A nanobody against a GIY-YIG domain protein

A methionine in a loop between two strands marks this site on the GIY-YIG domain-containing protein of Candidatus Nitrosotenuis uzonensis. Its flexible, nonpolar side chain has a histidine, a tryptophan and several basic residues for neighbours. The binder is a nanobody of 118 residues, and numbering runs sequentially along each chain. However believable they look, the structures and binding effects described here are computed, not measured.

Target: MSTELAWSDWLDFSQEQISMVPESSGVYMMHAAMKILYIGGSSNIKGSVSELASKECTCNAKRFKYAKTADYKQEAGRLIQEYKQKHGGSMPICM

Starting nanobody: QVQLQESGGGLVQAGGSLRLSCAASGYSISDYEMGWYRQAPGKEREFVAAIMYSGSTDYADSVKGRFTISRDNAKNTVYLQMNSLKPEDTAVYYCAALDLTRGFETYWGQGTQVTVSS

The two are predicted to dock like this:
């Protein structure tokens, strides 16, 4: 049985909130306009979320959340597959 | 099963107002981002307005200052107050809901027609 992720609340996609994100490994996702835009995982959540804030498409996000996990590759893959199952095989818009 | 039902569409003269409602059933909207998209003939569906369960709102630039989104969690309903309507606002308006807790699904209503005559 997989361990449930301990998600943060949905946070404003702002420099203030991003600055408080841990540099730990984990998963994250972001949304705007009633759509999930991006689902990812990395060894440094803060670094990845900071980079996405300045990239085309993901810079339009309004909110994000994250969960710390050492298993970020496996957990990100699982979240992406769950998304695709519910969206006819389509990826989130910014991926 | 989540169901969204729009109402309040119709024909209105330019400069007029309409209020759209979106009633949700089969779940509580307290954990959802709710909002509106619209689609004019021959165009892609475009974002209009969103409201978080926290009350925070977002608007498309084309409607800022004219449209106001609100929610009443006790009635499980979201409203779009549309003022100073223009012919360019003519479209089918769709209620949308994003499940922010599980599944990350976007649910859509069937749409309500708004027609703004000049």

In the starting model, the binder's E33, Y37, F47, A50, A96, L98 and T106 surround that methionine, the target's M34. The binder's E33 and D58 form salt bridges with target R63, while its CDR3 reaches target W10, M29 and I36. The binder also has a methionine at position 34. Every replacement is in the binder, and each mutant is made from and compared with the baseline, the best design so far.

1. F104D, in CDR3, has a strongly negative predicted effect and is dropped. The phenylalanine lies against the target's nonpolar M29, I36 and L79, whereas the aspartate leaves them and touches target Y83. Binder E33 also loses its salt bridge to target R63. A short, charged side chain is probably a poor substitute for a ring that shields a hydrophobic patch from water.

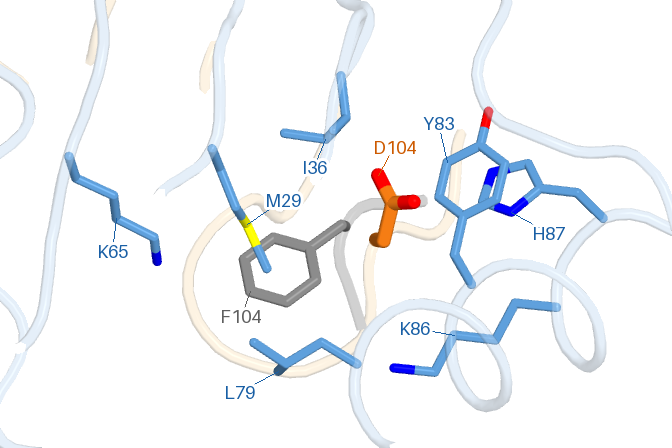
F104D near target M29, I36, L79 and Y83, with the old side chain in gray, the new one in orange and target residues in blue. Dashes in these pictures mark polar contacts in a single prediction; the text goes by what most predictions agree on, which may be fewer bonds.

2. For G35I+T106D, the predicted effect is also strongly negative, and the baseline stands. G35 in CDR1 only grazes target M34, while T106 in CDR3 rests against that residue and hydrogen-bonds to its backbone. The mutant cannot be placed reliably on the target. Isoleucine may crowd the methionine, or aspartate may put charge where it is unwelcome.

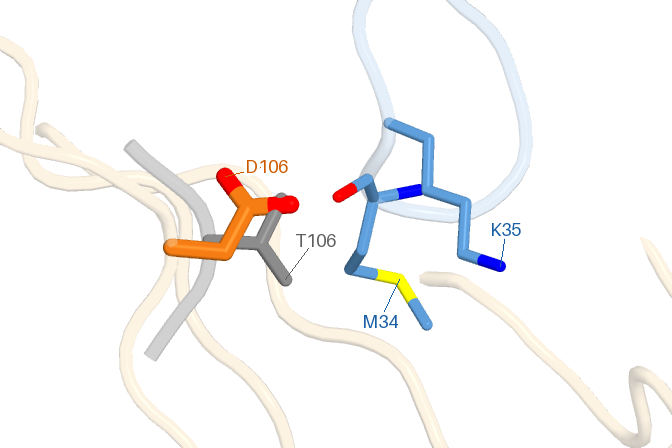
T106D beside target M34 and K35, with the mutant laid onto the earlier design's pose.

3. L100F+F104L exchanges two CDR3 side chains, with a large negative predicted effect, and is not kept. F100 still touches target W10 and H31 and adds I36, but lacks the leucine's backbone hydrogen bond to W10. L104 leaves target M29, I36 and L79 for Y83 and H87. Binder E33 and Y37 also lose contacts with target M34. The overall composition is unchanged, so the placement of each shape appears to matter.

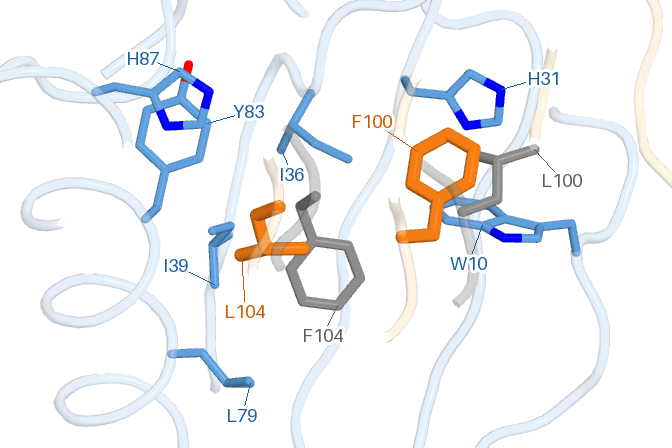
L100F+F104L among target W10, H31, I36, L79, Y83 and H87.

4. The predicted effect of E33H+S56Y is sharply negative, so the starting design remains the baseline. E33 in CDR1 hydrogen-bonds to target H31 and the backbone of M34, and pairs with R63. S56 in CDR2 has only marginal contact with that arginine. No dependable binding pose emerges for the mutant. Histidine lacks glutamate's negative charge, a plausible cause, though the bulky tyrosine could contribute.

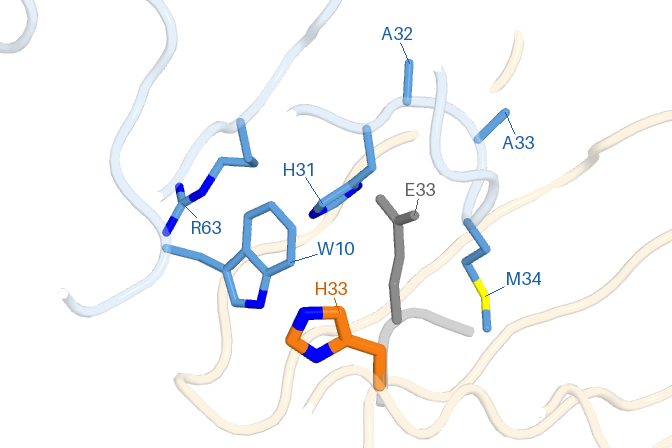
E33H near target H31, A33, M34 and R63.

5. E33F+M34F+D58W+L98W is rejected, its predicted effect being strongly negative. It removes both acids that pair with target R63, E33 in CDR1 and D58 in CDR2. It also enlarges CDR3's L98, which fits among target H31, M34, K35 and I36, and the binder's own M34 in CDR1, which scarcely meets the target. The resulting pose is uncertain. Lost charge pairing and crowding by aromatic rings are both reasonable explanations.

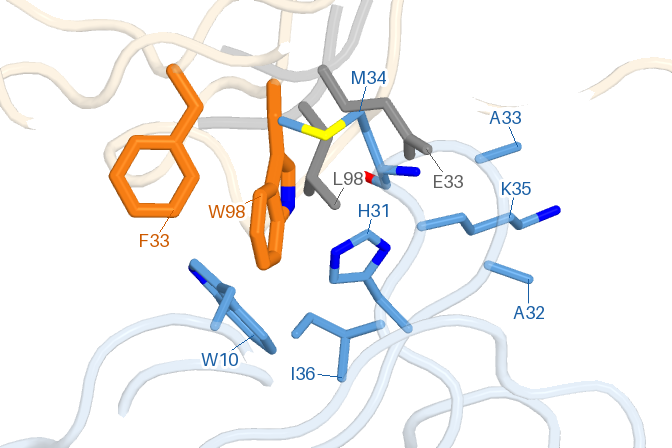
E33F and L98W near target H31, M34, K35 and I36.

6. With M52L, in CDR2, the predicted effect is negative, though less severe, and methionine stays. Both side chains lie against target R63, and the only contact lost is elsewhere, between framework W108 and target K35. An unbranched chain may fit beside the arginine more easily, but the contacts do not really explain the result.

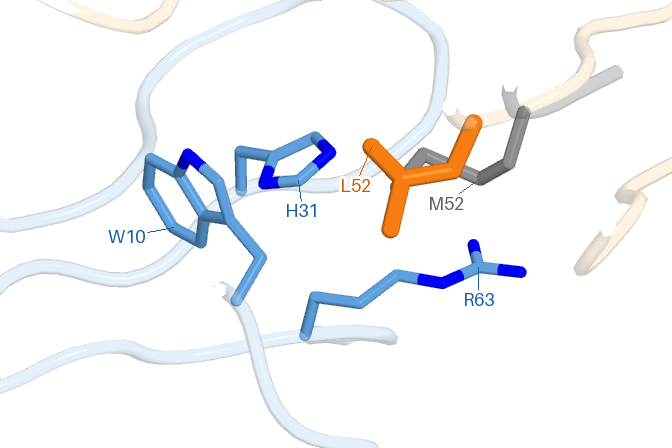
M52L near target W10, H31 and R63.

7. G103D, in CDR3, has a positive predicted effect and enters the baseline. Glycine hardly reaches the target's helical K86, whereas aspartate settles against it. No salt bridge is seen, so the gain may come from added contact and a looser attraction between opposite charges. Because the replacement is made alone, the credit is its own.

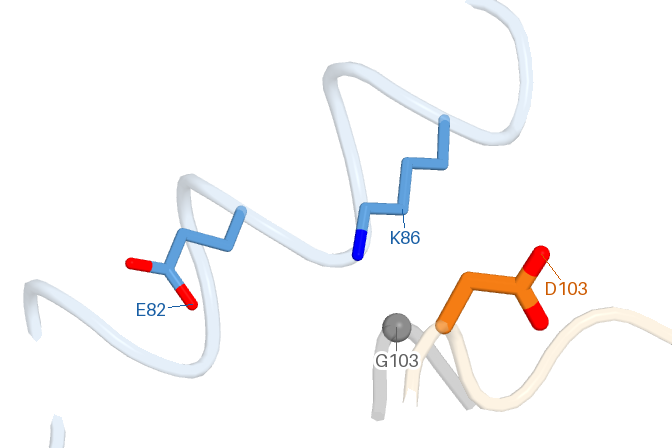
G103D beside target E82 and K86.

8. G35N+A50I+Y53R+D58E gives a strongly negative predicted effect and is discarded. In the baseline, G35 in CDR1 and A50 in CDR2 border target M34. Further along CDR2, Y53 skims target W10, and D58 meets target K62 and R63. The mutant has no trustworthy pose to compare. Enlarging two small residues beside the methionine may close off its space, although the other replacements cannot be excluded.

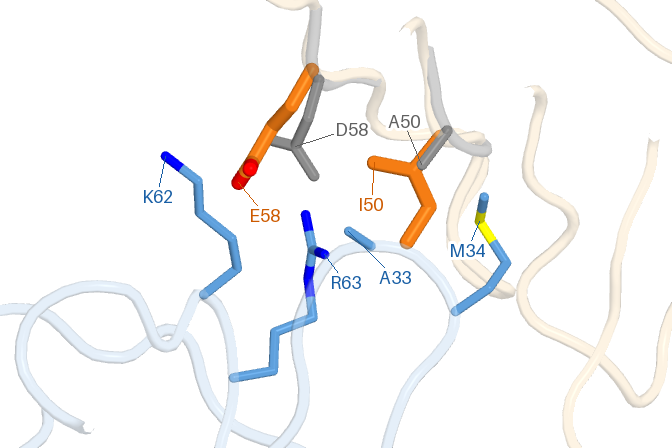
A50I and D58E near target A33, M34, K62 and R63, with the mutant laid onto the earlier design's pose.

9. For G35S+A50P, the prediction is again a large negative effect, and the baseline is unchanged. Only these two small neighbours of target M34 are altered, yet the model still finds no reliable complex. Serine adds a polar group where there was no side chain. Proline restricts the backbone and removes its hydrogen-bond donor, so the nanobody's own structure may suffer as well.

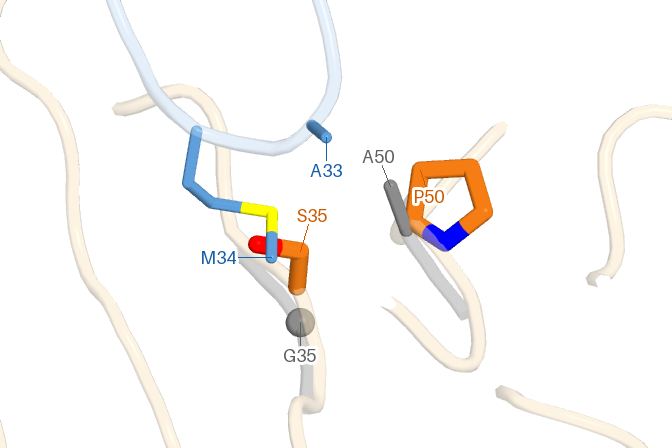
G35S+A50P beside target A33 and M34, with the mutant laid onto the earlier design's pose.

10. D103Y+F104D, in CDR3, is strongly negative in predicted effect and is not retained. The two positions effectively trade partners. Y103 takes over target M29 and I36 from the phenylalanine, while D104 forms a salt bridge with target K86. Elsewhere, binder E33 loses its pairing with target R63, and binder D58 moves from target K62 to A33. The new contacts look chemically sensible, but the rearrangement seems to cost more than they return.

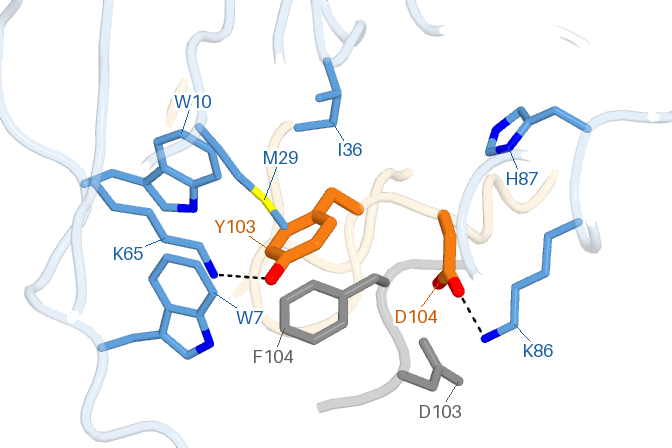
D103Y+F104D near target M29, I36, K65 and K86, with the old binder laid onto the new pose.

11. The predicted effect of M34W+E105Q is positive, and both replacements join the baseline. Binder position 34, in CDR1, makes little contact with target M34 either before or after. In CDR3, E105 only brushes target K86 and H87, whereas Q105 rests on H87. The neutral amide may sit more comfortably there, or the tryptophan may help from within the nanobody. Their contributions are not separated.

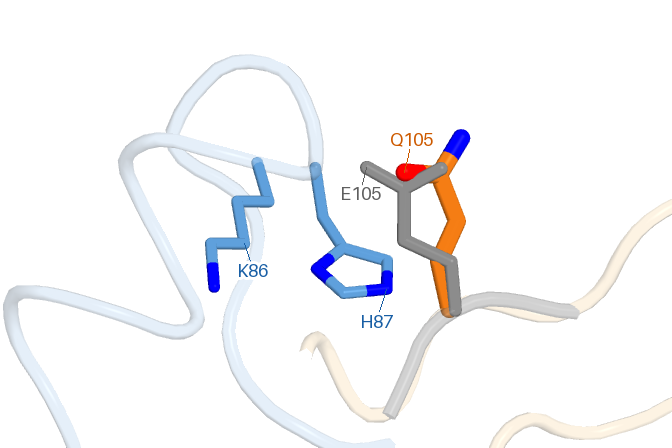
E105Q beside target K86 and H87.

12. Q105L has an essentially neutral predicted effect, so the baseline keeps glutamine. Leucine preserves the contact of this CDR3 position with target H87 and adds one with K86. The position appears to accept either a polar or a nonpolar uncharged side chain, and the extra contact brings no evident gain.

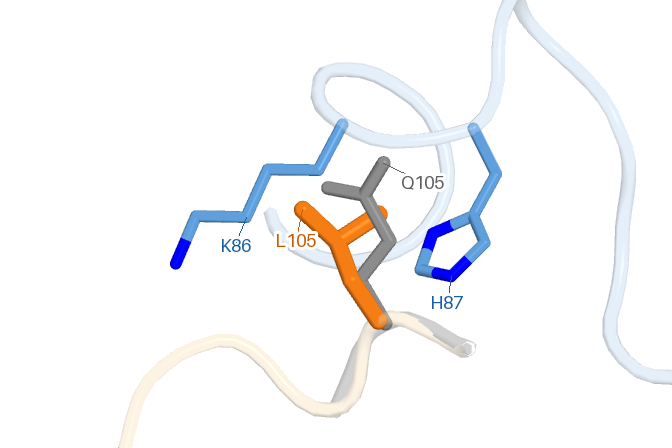
Q105L beside target K86 and H87.

13. D58E+L100M+D103S+F104M is set aside after a strongly negative predicted effect. In CDR2, E58 keeps the salt bridge with target R63 but exchanges K62 for A33. In CDR3, M100 still meets target W10 and H31, and M104 still covers M29 and I36. However, position 104 loses target K65 and a backbone hydrogen bond to H87, and S103 largely lets go of K86. Binder E33 and F47 also lose contacts with target M34. These conservative replacements may together loosen the central fit.

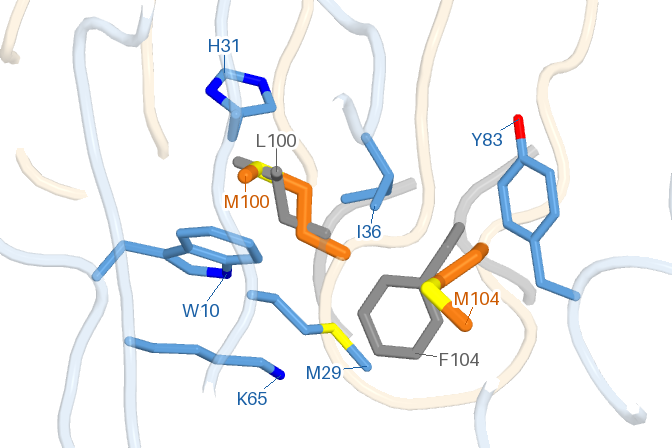
L100M and F104M near target W10, M29, H31, I36 and K65.

14. E33D+G35A+Y53F+D58N has a heavily negative predicted effect, leaving the baseline as it is. In CDR1, it shortens the acid that reaches target H31, M34 and R63, and adds a methyl group beside target M34. In CDR2, it removes a hydroxyl near target W10 and neutralizes a partner of R63. No convincing pose results. Reach, space and charge all change at once, so none can be singled out.

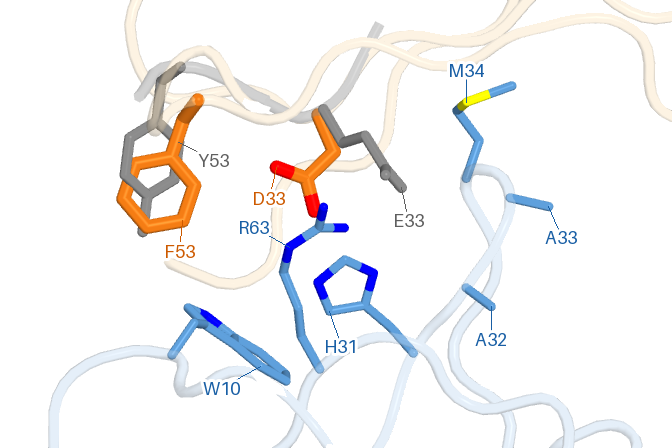
E33D and Y53F near target W10, H31, M34 and R63, with the mutant laid onto the earlier design's pose.

15. For D31I+S54D+S56R+T101R, the predicted effect is positive, and the mutant becomes the baseline. In CDR2, where serine only grazed target R63, R56 forms a salt bridge with target D12 and hydrogen-bonds to the backbone of W10. It also lies against R63 despite their like charges. I31 in CDR1 just skims target W10, while D54 in CDR2 and R101 in CDR3, like their predecessors, make no persistent contact. Binder E33 gains a hydrogen bond to the backbone of target A33 and binder M52 reaches target H31, though binder A50 leaves target M34. The long reach of R56 is the likeliest source of the gain, but it is not tested alone.

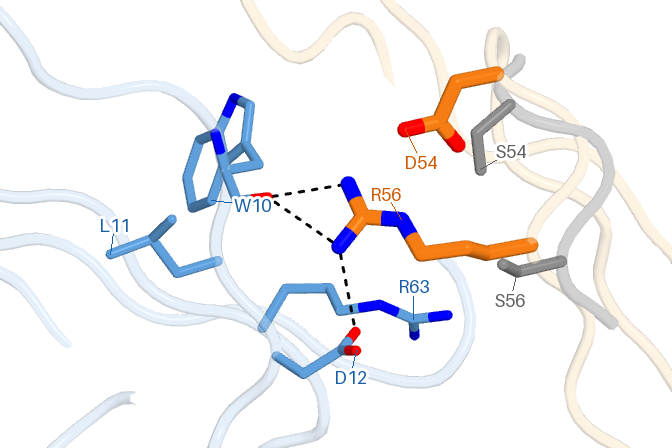
S54D and S56R near target W10, L11, D12 and R63.

16. W34M+M52F+R56S+D103G has a strongly negative predicted effect and is not adopted. Three positions return to their starting residues. In CDR2, S56 hydrogen-bonds to target R63 but gives up D12 and W10. In CDR3, G103 loses close contact with target K86, while binder position 34 in CDR1 stays marginal. The new F52 in CDR2 adds target W10 to its contacts, but binder E33 and Y37 lose hydrogen bonds to the backbone of target A33. Undoing earlier gains probably contributes, and the larger ring may also disturb the fit.

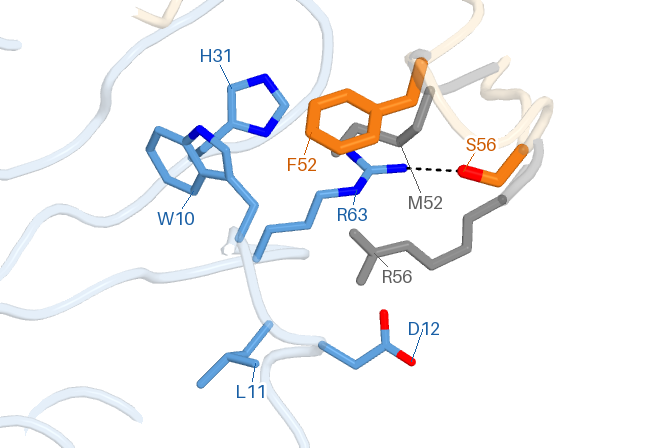
M52F and R56S near target W10, D12, H31 and R63.

The best design overall is mutant 15, which carries D31I+M34W+S54D+S56R+T101R+G103D+E105Q. Its predicted binding is far better than that of the starting nanobody, and its interface is modelled with confidence.

Final nanobody: QVQLQESGGGLVQAGGSLRLSCAASGYSISIYEWGWYRQAPGKEREFVAAIMYDGRTDYADSVKGRFTISRDNAKNTVYLQMNSLKPEDTAVYYCAALDLRRDFQTYWGQGTQVTVSS

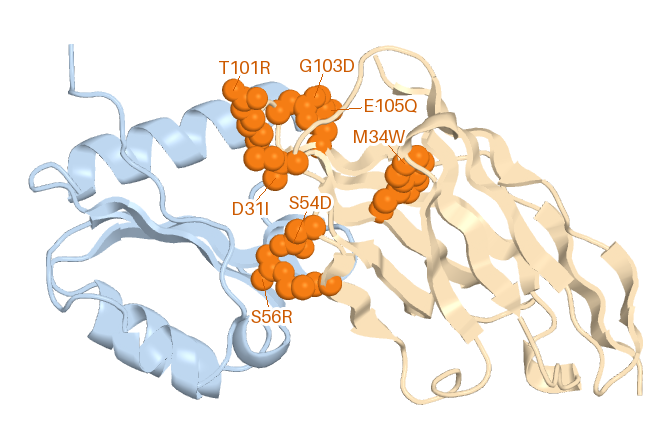
The whole final complex, with the target in pale blue, the binder in pale orange and side chains that differ from the start as orange spheres.

The predictions favor preserving the enclosure of target M34 by binder Y37, F47, A96, L98 and T106, with E33 hydrogen-bonding to target H31 and the loop backbone. They favor glycine at binder 35 and alanine at 50, although these positions, like 33, are changed only in combination. Binder F104 suits the nonpolar patch at target M29 and I36, L100 suits target W10 and H31, and M52 is preferred to leucine beside target R63.

Around that core, the predictions favor aspartate at binder 58 for target R63, aspartate at 103 for target K86, probably arginine at 56 for target D12, and glutamine or leucine at 105 for target H87. They disfavor an acid at 104, added bulk around the target's methionine, and new contacts gained at the expense of those that hold its loop.